Binder edits at a strand-and-loop site on an archaeal NEW3 domain

The site posed a problem of mixed chemistry: nonpolar and aromatic side chains lay among charged ones, beside a strand with backbone groups available for hydrogen bonding. The target was the NPCBM-associated NEW3 domain of an archaeal alpha-galactosidase, and the binder was a 74-residue miniprotein. All structures and binding effects were computed rather than measured, and may be mistaken.

Target sequence: MGIFDLFGKKEAPIEGKIYGIRIAVHPMRLTAYKSNAVTLTIDLSNNFTSSQLTSVIITLPKTLGFDQSALSNSKEIRLGDLAPGEVKNIKLDVWSIQRTKPGDYKLEVYVISHYRNYAYVLNEIKKEFRLRVV

Starting binder: NSEEVKLLFPMIYLRQREKNGKKKYEIIERKRYLVIRRRKNKGGEEEEEEYEKETEELLKEFDTEEEMEKYLDQ

Predicted complex (target, then binder):
């Protein structure tokens, strides 16, 4: 029927109830002042009763990257329609470089619901994840 | 002192809002930026600060969901 019928209409039912999101890294820490990586794993489930056209955007703070150059610190992953109860597993390498200082780094993971195609956003959930560099 | 601004990802949001007791259907452009500021502290050392900045622009507004759907179907 309508654009907003696929989600339910109230913001409260949307917050945290559409997607199950689990984020982990292995190993638990990056090494400062060196080129090294951890594997970031995102387990994403559609906990809603209807299919959800879904994308994920991961953003990294400065001096971390998705490859050894650390020039890429934003990545979009298009998952297609997730059926009710469907689970997706995303694995990405996250790299430090020689300029990377010790500290806690905040990674942002955006899980986004779309209308018809990826150009239109209906809802987004932001999860922060702290990655330790020693 | 320097400042870098990087556009992270602009997106088009479809949003239902209530204004003056009536529902409105909006097409919104949201742009998110990473702002990186570098300045020297009192000891001459360079400090770096990162934060997000967001802007929002209403692109189109409709009185009914059907009008929005027709617009989007073009």
């Amino acid at each position: 029927m309508g654009i907003f019928d696929l989600f339910g209409k109230k913001e409260a039912p949307i917050e945290g109830k559409i997607y199950g999101i689990r984020i982990a890294v292995h190993p638990m820490r990056l090494t400062a002042y060196k080129s090294n990586a951890v594997t970031l794993t995102i387990d994403l489930s559609n906990n809603f009763t209807s299919s959800q056209l879904t994308s994920v955007i991961i953003t990294l703070p400065k001096t971390l990257g998705f490859d050894q150059s650390a020039l890429s610190n934003s990545k979009e992953i298009r998952l297609g329609d997730l059926a009710p109860g469907e689970v997706k597993n995303i694995k990405l390498d996250v790299w430090s470089i020689q300029r990377t200082k010790p500290g806690d780094y905040k990674l942002e993971v955006y899980v986004i619901s779309h209308y018809r195609n990826y150009a239109y956003v209906l809802n987004e959930i932001k999860k922060e994840f702290r990655l330790r560099v020693v | 002192n320097s400042e870098e601004v990087k556009l992270l990802f602009p997106m088009i949001y479809l949003r239902q809002r209530e204004k003056n007791g009536k529902k409105k259907y909006e097409i919104i452009e949201r742009k998110r930026y990473l702002v990186i500021r570098r300045r020297k502290n009192k000891g001459g050392e360079e400090e770096e600060e990162e934060y997000e900045k967001e802007t929002e622009e209403l692109l189109k507004e409709f009185d009914t969901e059907e009008e929005m759907e027709k617009y989007l179907d073009q």

The binder's first strand paired with the target backbone at V121, its other two strands supplied charged contacts, and its helix lay against target I3, F4, Y115 and Y120. Each step made two binder edits to the template, the best design so far, and was compared with it.

In step 1, L14I and E50Y were predicted to leave affinity about the same. On the first strand, I14 kept the backbone bond to target V121 and packing on Y115 and Y120, while exchanging target L122 for F4. Y50, on the third strand, made no stable contact. A branched nonpolar residue appeared tolerable at 14, but neither edit was retained.

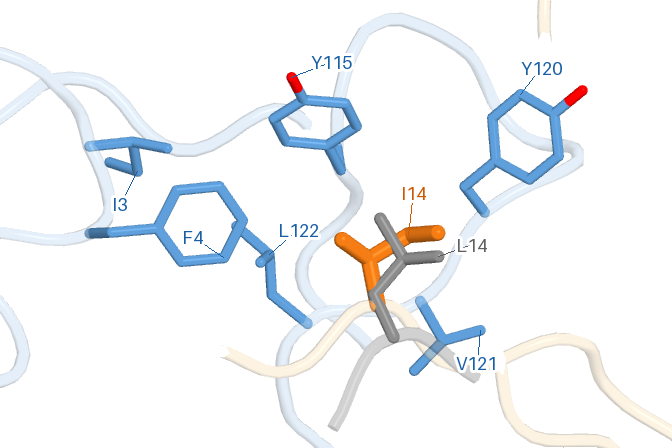
L14I with target I3, F4, Y115, Y120, V121 and L122; close-ups show the old side chain in gray, the new in orange and target residues in blue. The close-ups each come from a single predicted structure, whose polar contacts are dashed; a bond that most other predictions lack is treated as absent in the text.

Per the model, K6R and L8V in step 2 probably left recognition intact. On the first strand, R6 turned a glancing contact with target N73 into a hydrogen bond, and V8 only grazed target T59. The salt bridge to target K62 passed from binder E48 to E4. The template was unchanged.

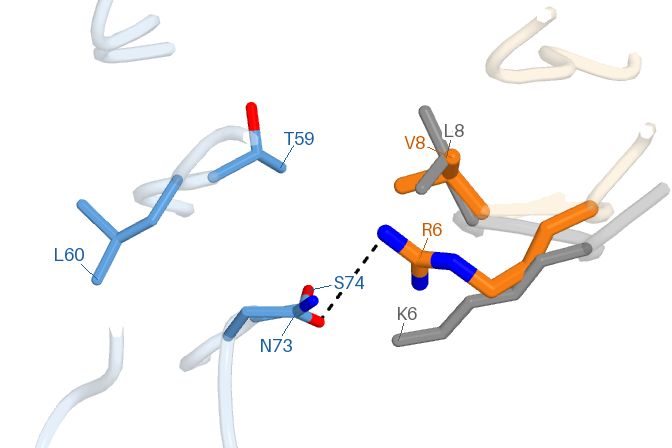
K6R and L8V with target T59, L60, N73 and S74.

In step 3, Y13K and D73Y greatly reduced predicted engagement and were discarded. No reliable binding pose emerged. Binder Y13 had packed on target V121 and E124 and hydrogen-bonded to the latter, while D73 on the helix had formed a salt bridge with target R116. Losing either the ring or the charge pair could have been responsible.

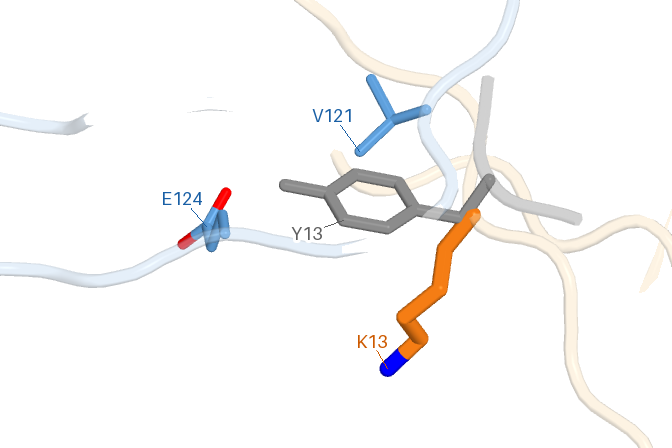
Y13K overlaid on the earlier pose, with target V121 and E124.

The R38A and M68A edits of step 4 seemed to hurt predicted binding severely, leaving no dependable pose, and were dropped. R38A removed a second-strand positive charge near target K62, which might have been expected to help. M68A shortened a helix side chain that had rested on target I3. Lost packing was a plausible cause, although neither edit was tested alone.

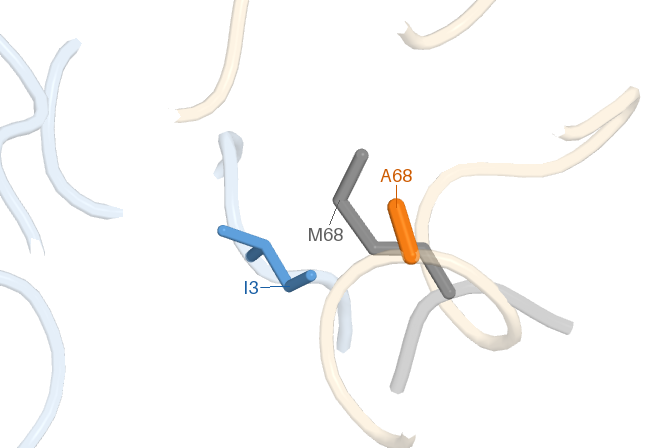
M68A overlaid on the earlier pose, with target I3.

In step 5, L14K and E69I were predicted to weaken affinity greatly and were rejected. The complex could not be modelled with confidence. Lysine introduced a charge where leucine had sat among target Y115, Y120 and L122, probably a poor match for those surroundings. E69I also removed a helix carboxylate that had bonded to the backbone of target I3.

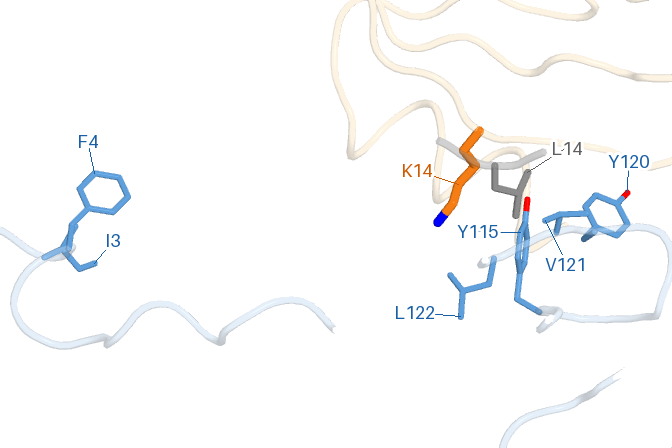
L14K with target I3, F4, Y115, Y120, V121 and L122.

Per the model, F9Y and E65D in step 6 probably impaired recognition, so the template stood. On the first strand, Y9 kept target I57 but lost Y110, which binder R32 contacted instead. On the helix, the shorter D65 retained backbone bonds to target I3 and F4 but stopped packing on F4. Both positions lost some packing, and either could have contributed.

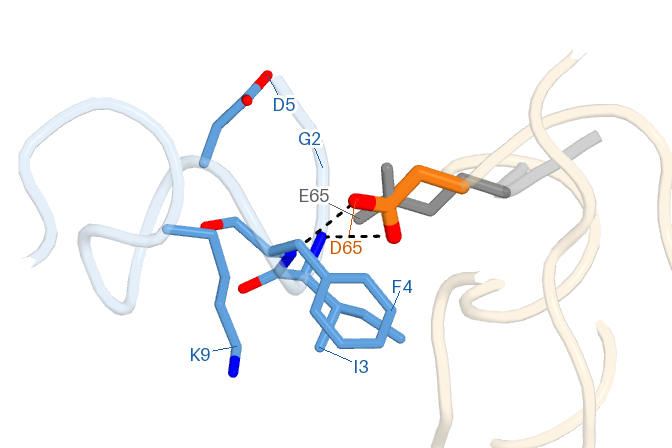
E65D with target G2, I3, F4, D5 and K9.

In step 7, Y13R and L72Y left modelled engagement far below the template's and were discarded. No credible pose was found. Arginine might have paired with target E124, yet this second replacement of the ring at 13 by a positive charge fared like the first. L72Y confounded the comparison by enlarging a helix residue already packed against target Y115 and Y120.

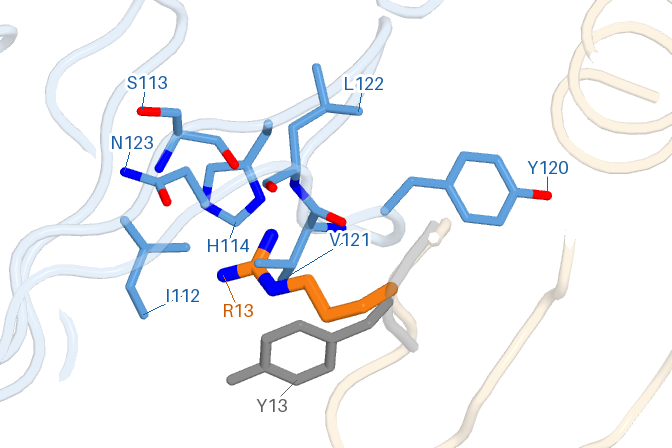
Y13R overlaid on the earlier pose, with target I112, S113, H114, Y120, V121, L122 and N123.

The Y13F and E69W edits of step 8 seemed to hurt predicted binding and were not kept. F13 preserved packing on target V121 and E124 but lacked the hydroxyl that bonded to E124. W69 spread over target I3, F4 and Y115 while giving up the bond to the I3 backbone, and binder E65 lost its bond to the F4 backbone. Added nonpolar contact apparently did not repay the lost hydrogen bonds.

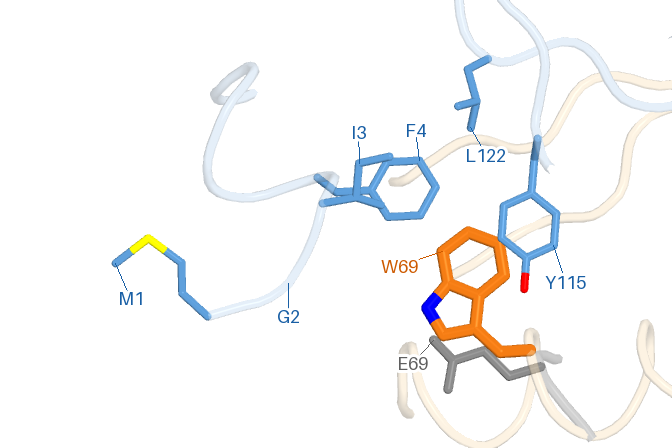
E69W with target M1, G2, I3, F4, Y115 and L122.

In step 9, R32W and E65Y were predicted to weaken affinity sharply and were rejected. The binder had no trustworthy placement. R32W removed the second strand's salt bridge to target E124, and E65Y replaced the carboxylate that bonded to the backbone of target I3 and F4. This step could not separate the two losses.

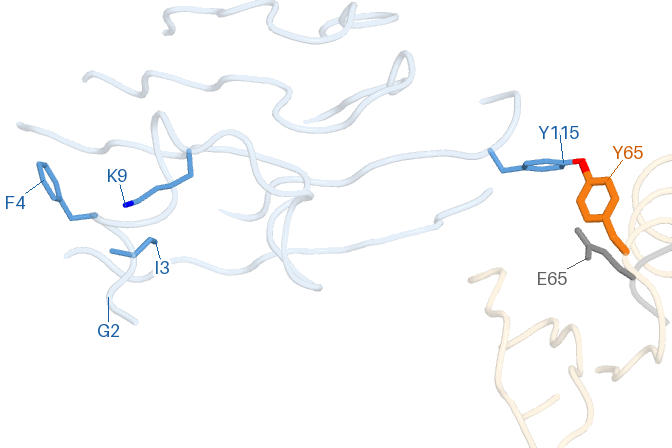
E65Y with target G2, I3, F4, K9 and Y115.

Per the model, E48W and E65W in step 10 probably left recognition intact, and the template stayed. On the third strand, W48 packed on target K62 in place of a salt bridge. W65 traded contacts with target G2, I3 and F4 for packing on Y115. Glutamate at 65 was thus dispensable here, which hinted that R32W caused the previous decline, though tyrosine and tryptophan need not behave alike.

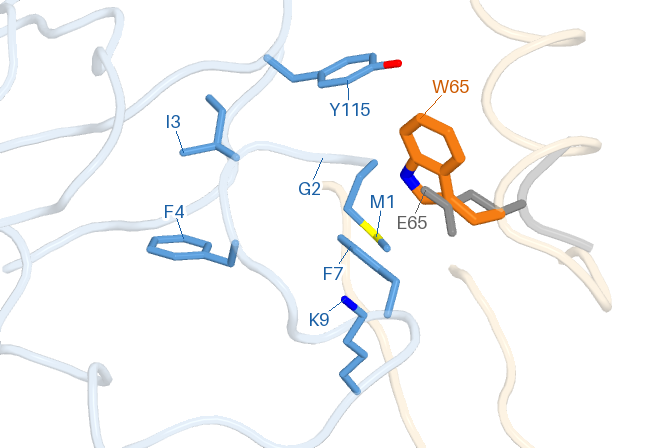
E65W with target M1, G2, I3, F4, F7, K9 and Y115.

In step 11, M11L and Q16P improved predicted engagement, and both entered the template. These first-strand positions kept their partners: target I57, I112 and V121 for L11, and target F4 for P16. Binder K6 gained a bond to the backbone of target L71, and binder L8 gained packing on target T59 and N73. The less flexible residues may have seated the strand better, but their separate effects were unknown.

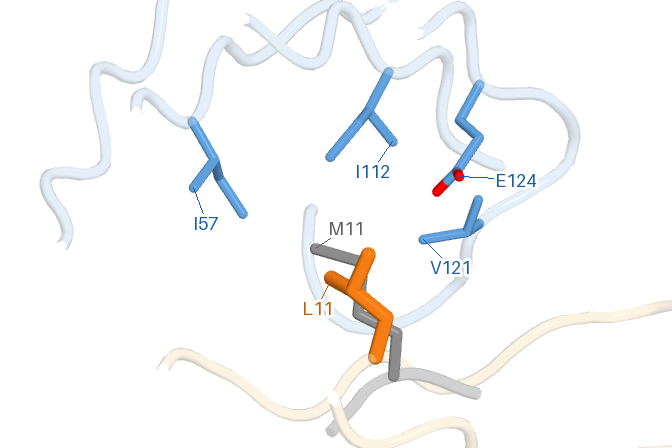
M11L with target I57, I112, V121 and E124.

The I12L and K23M edits of step 12 seemed to do little for predicted binding and were not adopted. Like isoleucine, L12 packed on target Y120 and shared a backbone bond with V121, an interaction that needs no particular side chain. Position 23, on the second strand, made no lasting contact with either residue.

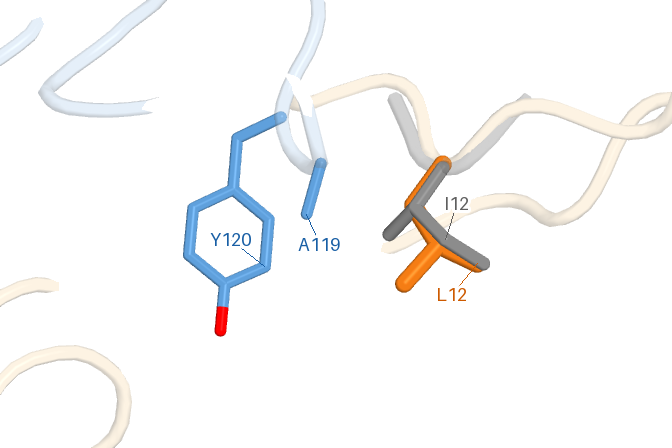
I12L with target A119 and Y120.

In step 13, K6N and L11Y were predicted to weaken affinity greatly and were dropped. N6 lost the lysine's bonds to target L71 and N73, and binder L8 lost its contacts with target T59, N73 and S74. Y11 kept its nonpolar partners and added a hydrogen bond to target E76. The start of the strand had apparently loosened, through the shorter residue at 6, the bulkier one at 11, or both.

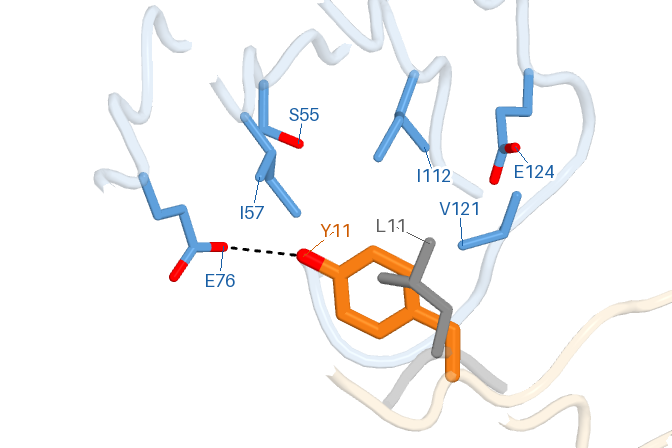
L11Y with target S55, I57, E76, I112, V121 and E124.

Per the model, I12V and E52T in step 14 probably enhanced recognition, and both were carried forward. V12 retained the contacts with target Y120 and V121. On the third strand, E52 had bonded to target T59 and Y110 but lay near the negative E108; neutral T52 gave up those bonds and bonded to E108 itself. Relief of repulsion was a likely explanation, although valine's preference for strands may also have counted.

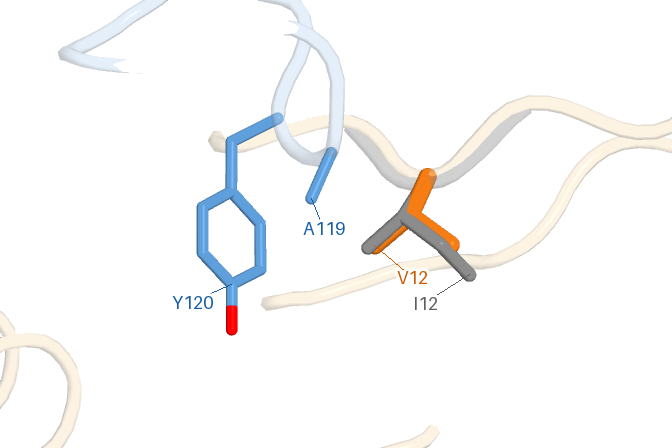
I12V with target A119 and Y120.

In step 15, F9Y and K23E reduced modelled engagement and were discarded. Y9 kept target I57 but exchanged T59 and Y110 for S74, while binder K6 and L8 also lost contacts. Position 23 again had no stable target partner. Since tyrosine at 9 had lost Y110 in step 6 as well, its hydroxyl probably suited this spot poorly.

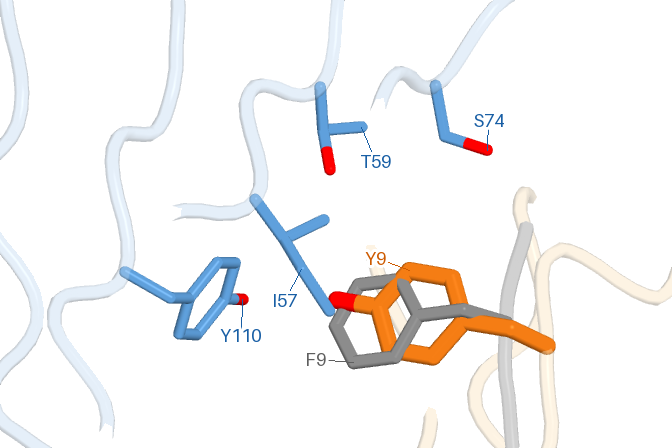
F9Y with target I57, T59, S74 and Y110.

The N41L and L72V edits of step 16 seemed to leave predicted binding much the same and were not retained. Position 41, on the second strand, had no stable contact before or after. V72 still packed on target Y115 and Y120, although binder M68 lost target I3. A smaller aliphatic residue appeared adequate at 72.

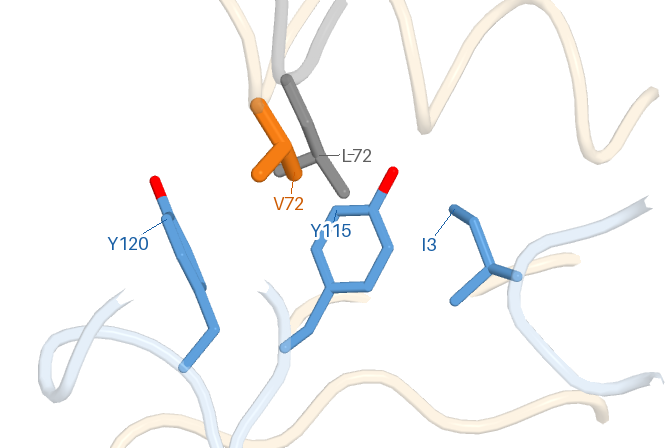
L72V with target I3, Y115 and Y120.

The best design overall came from step 14 and carried M11L, I12V, Q16P and E52T. Its interface was modelled with confidence, and its predicted binding was far better than that of the start.

Final binder: NSEEVKLLFPLVYLRPREKNGKKKYEIIERKRYLVIRRRKNKGGEEEEEEYTKETEELLKEFDTEEEMEKYLDQ

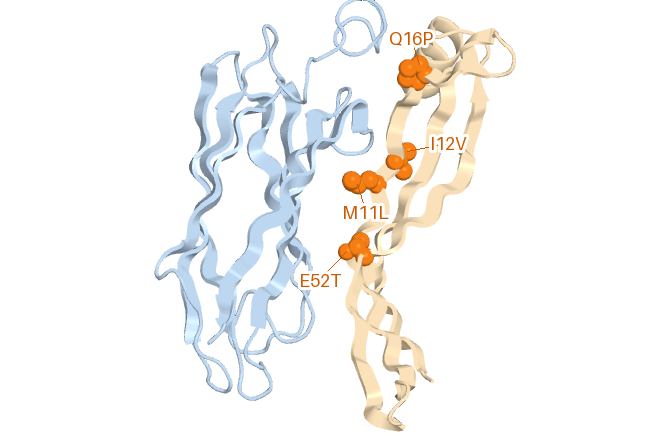
The final complex, with the target in pale blue, the binder in pale orange and side chains that differ from the start as orange spheres.

The predictions favored a first strand paired with target V121 through the backbone of binder positions 12 and 14, with aliphatic residues at 11, 12 and 14 against target I57, I112, Y115 and Y120. They favored phenylalanine at 9 beside target Y110, tyrosine at 13 bonding to target E124, and a long basic residue at 6 reaching target N73. Proline at 16 on target F4 and neutral threonine at 52 beside target E108 each belonged to an improving pair. On the helix, the favored design kept methionine at 68 on target I3 and an aliphatic residue at 72, while 65 accepted glutamate or tryptophan.

The predictions argued against positive charges at 13 or 14, tyrosine at 9, 11 or 72, nonpolar replacements for E69, and removal of the binder R32 and D73 salt bridges to target E124 and R116. Because all edits came in pairs, each preference remained an inference.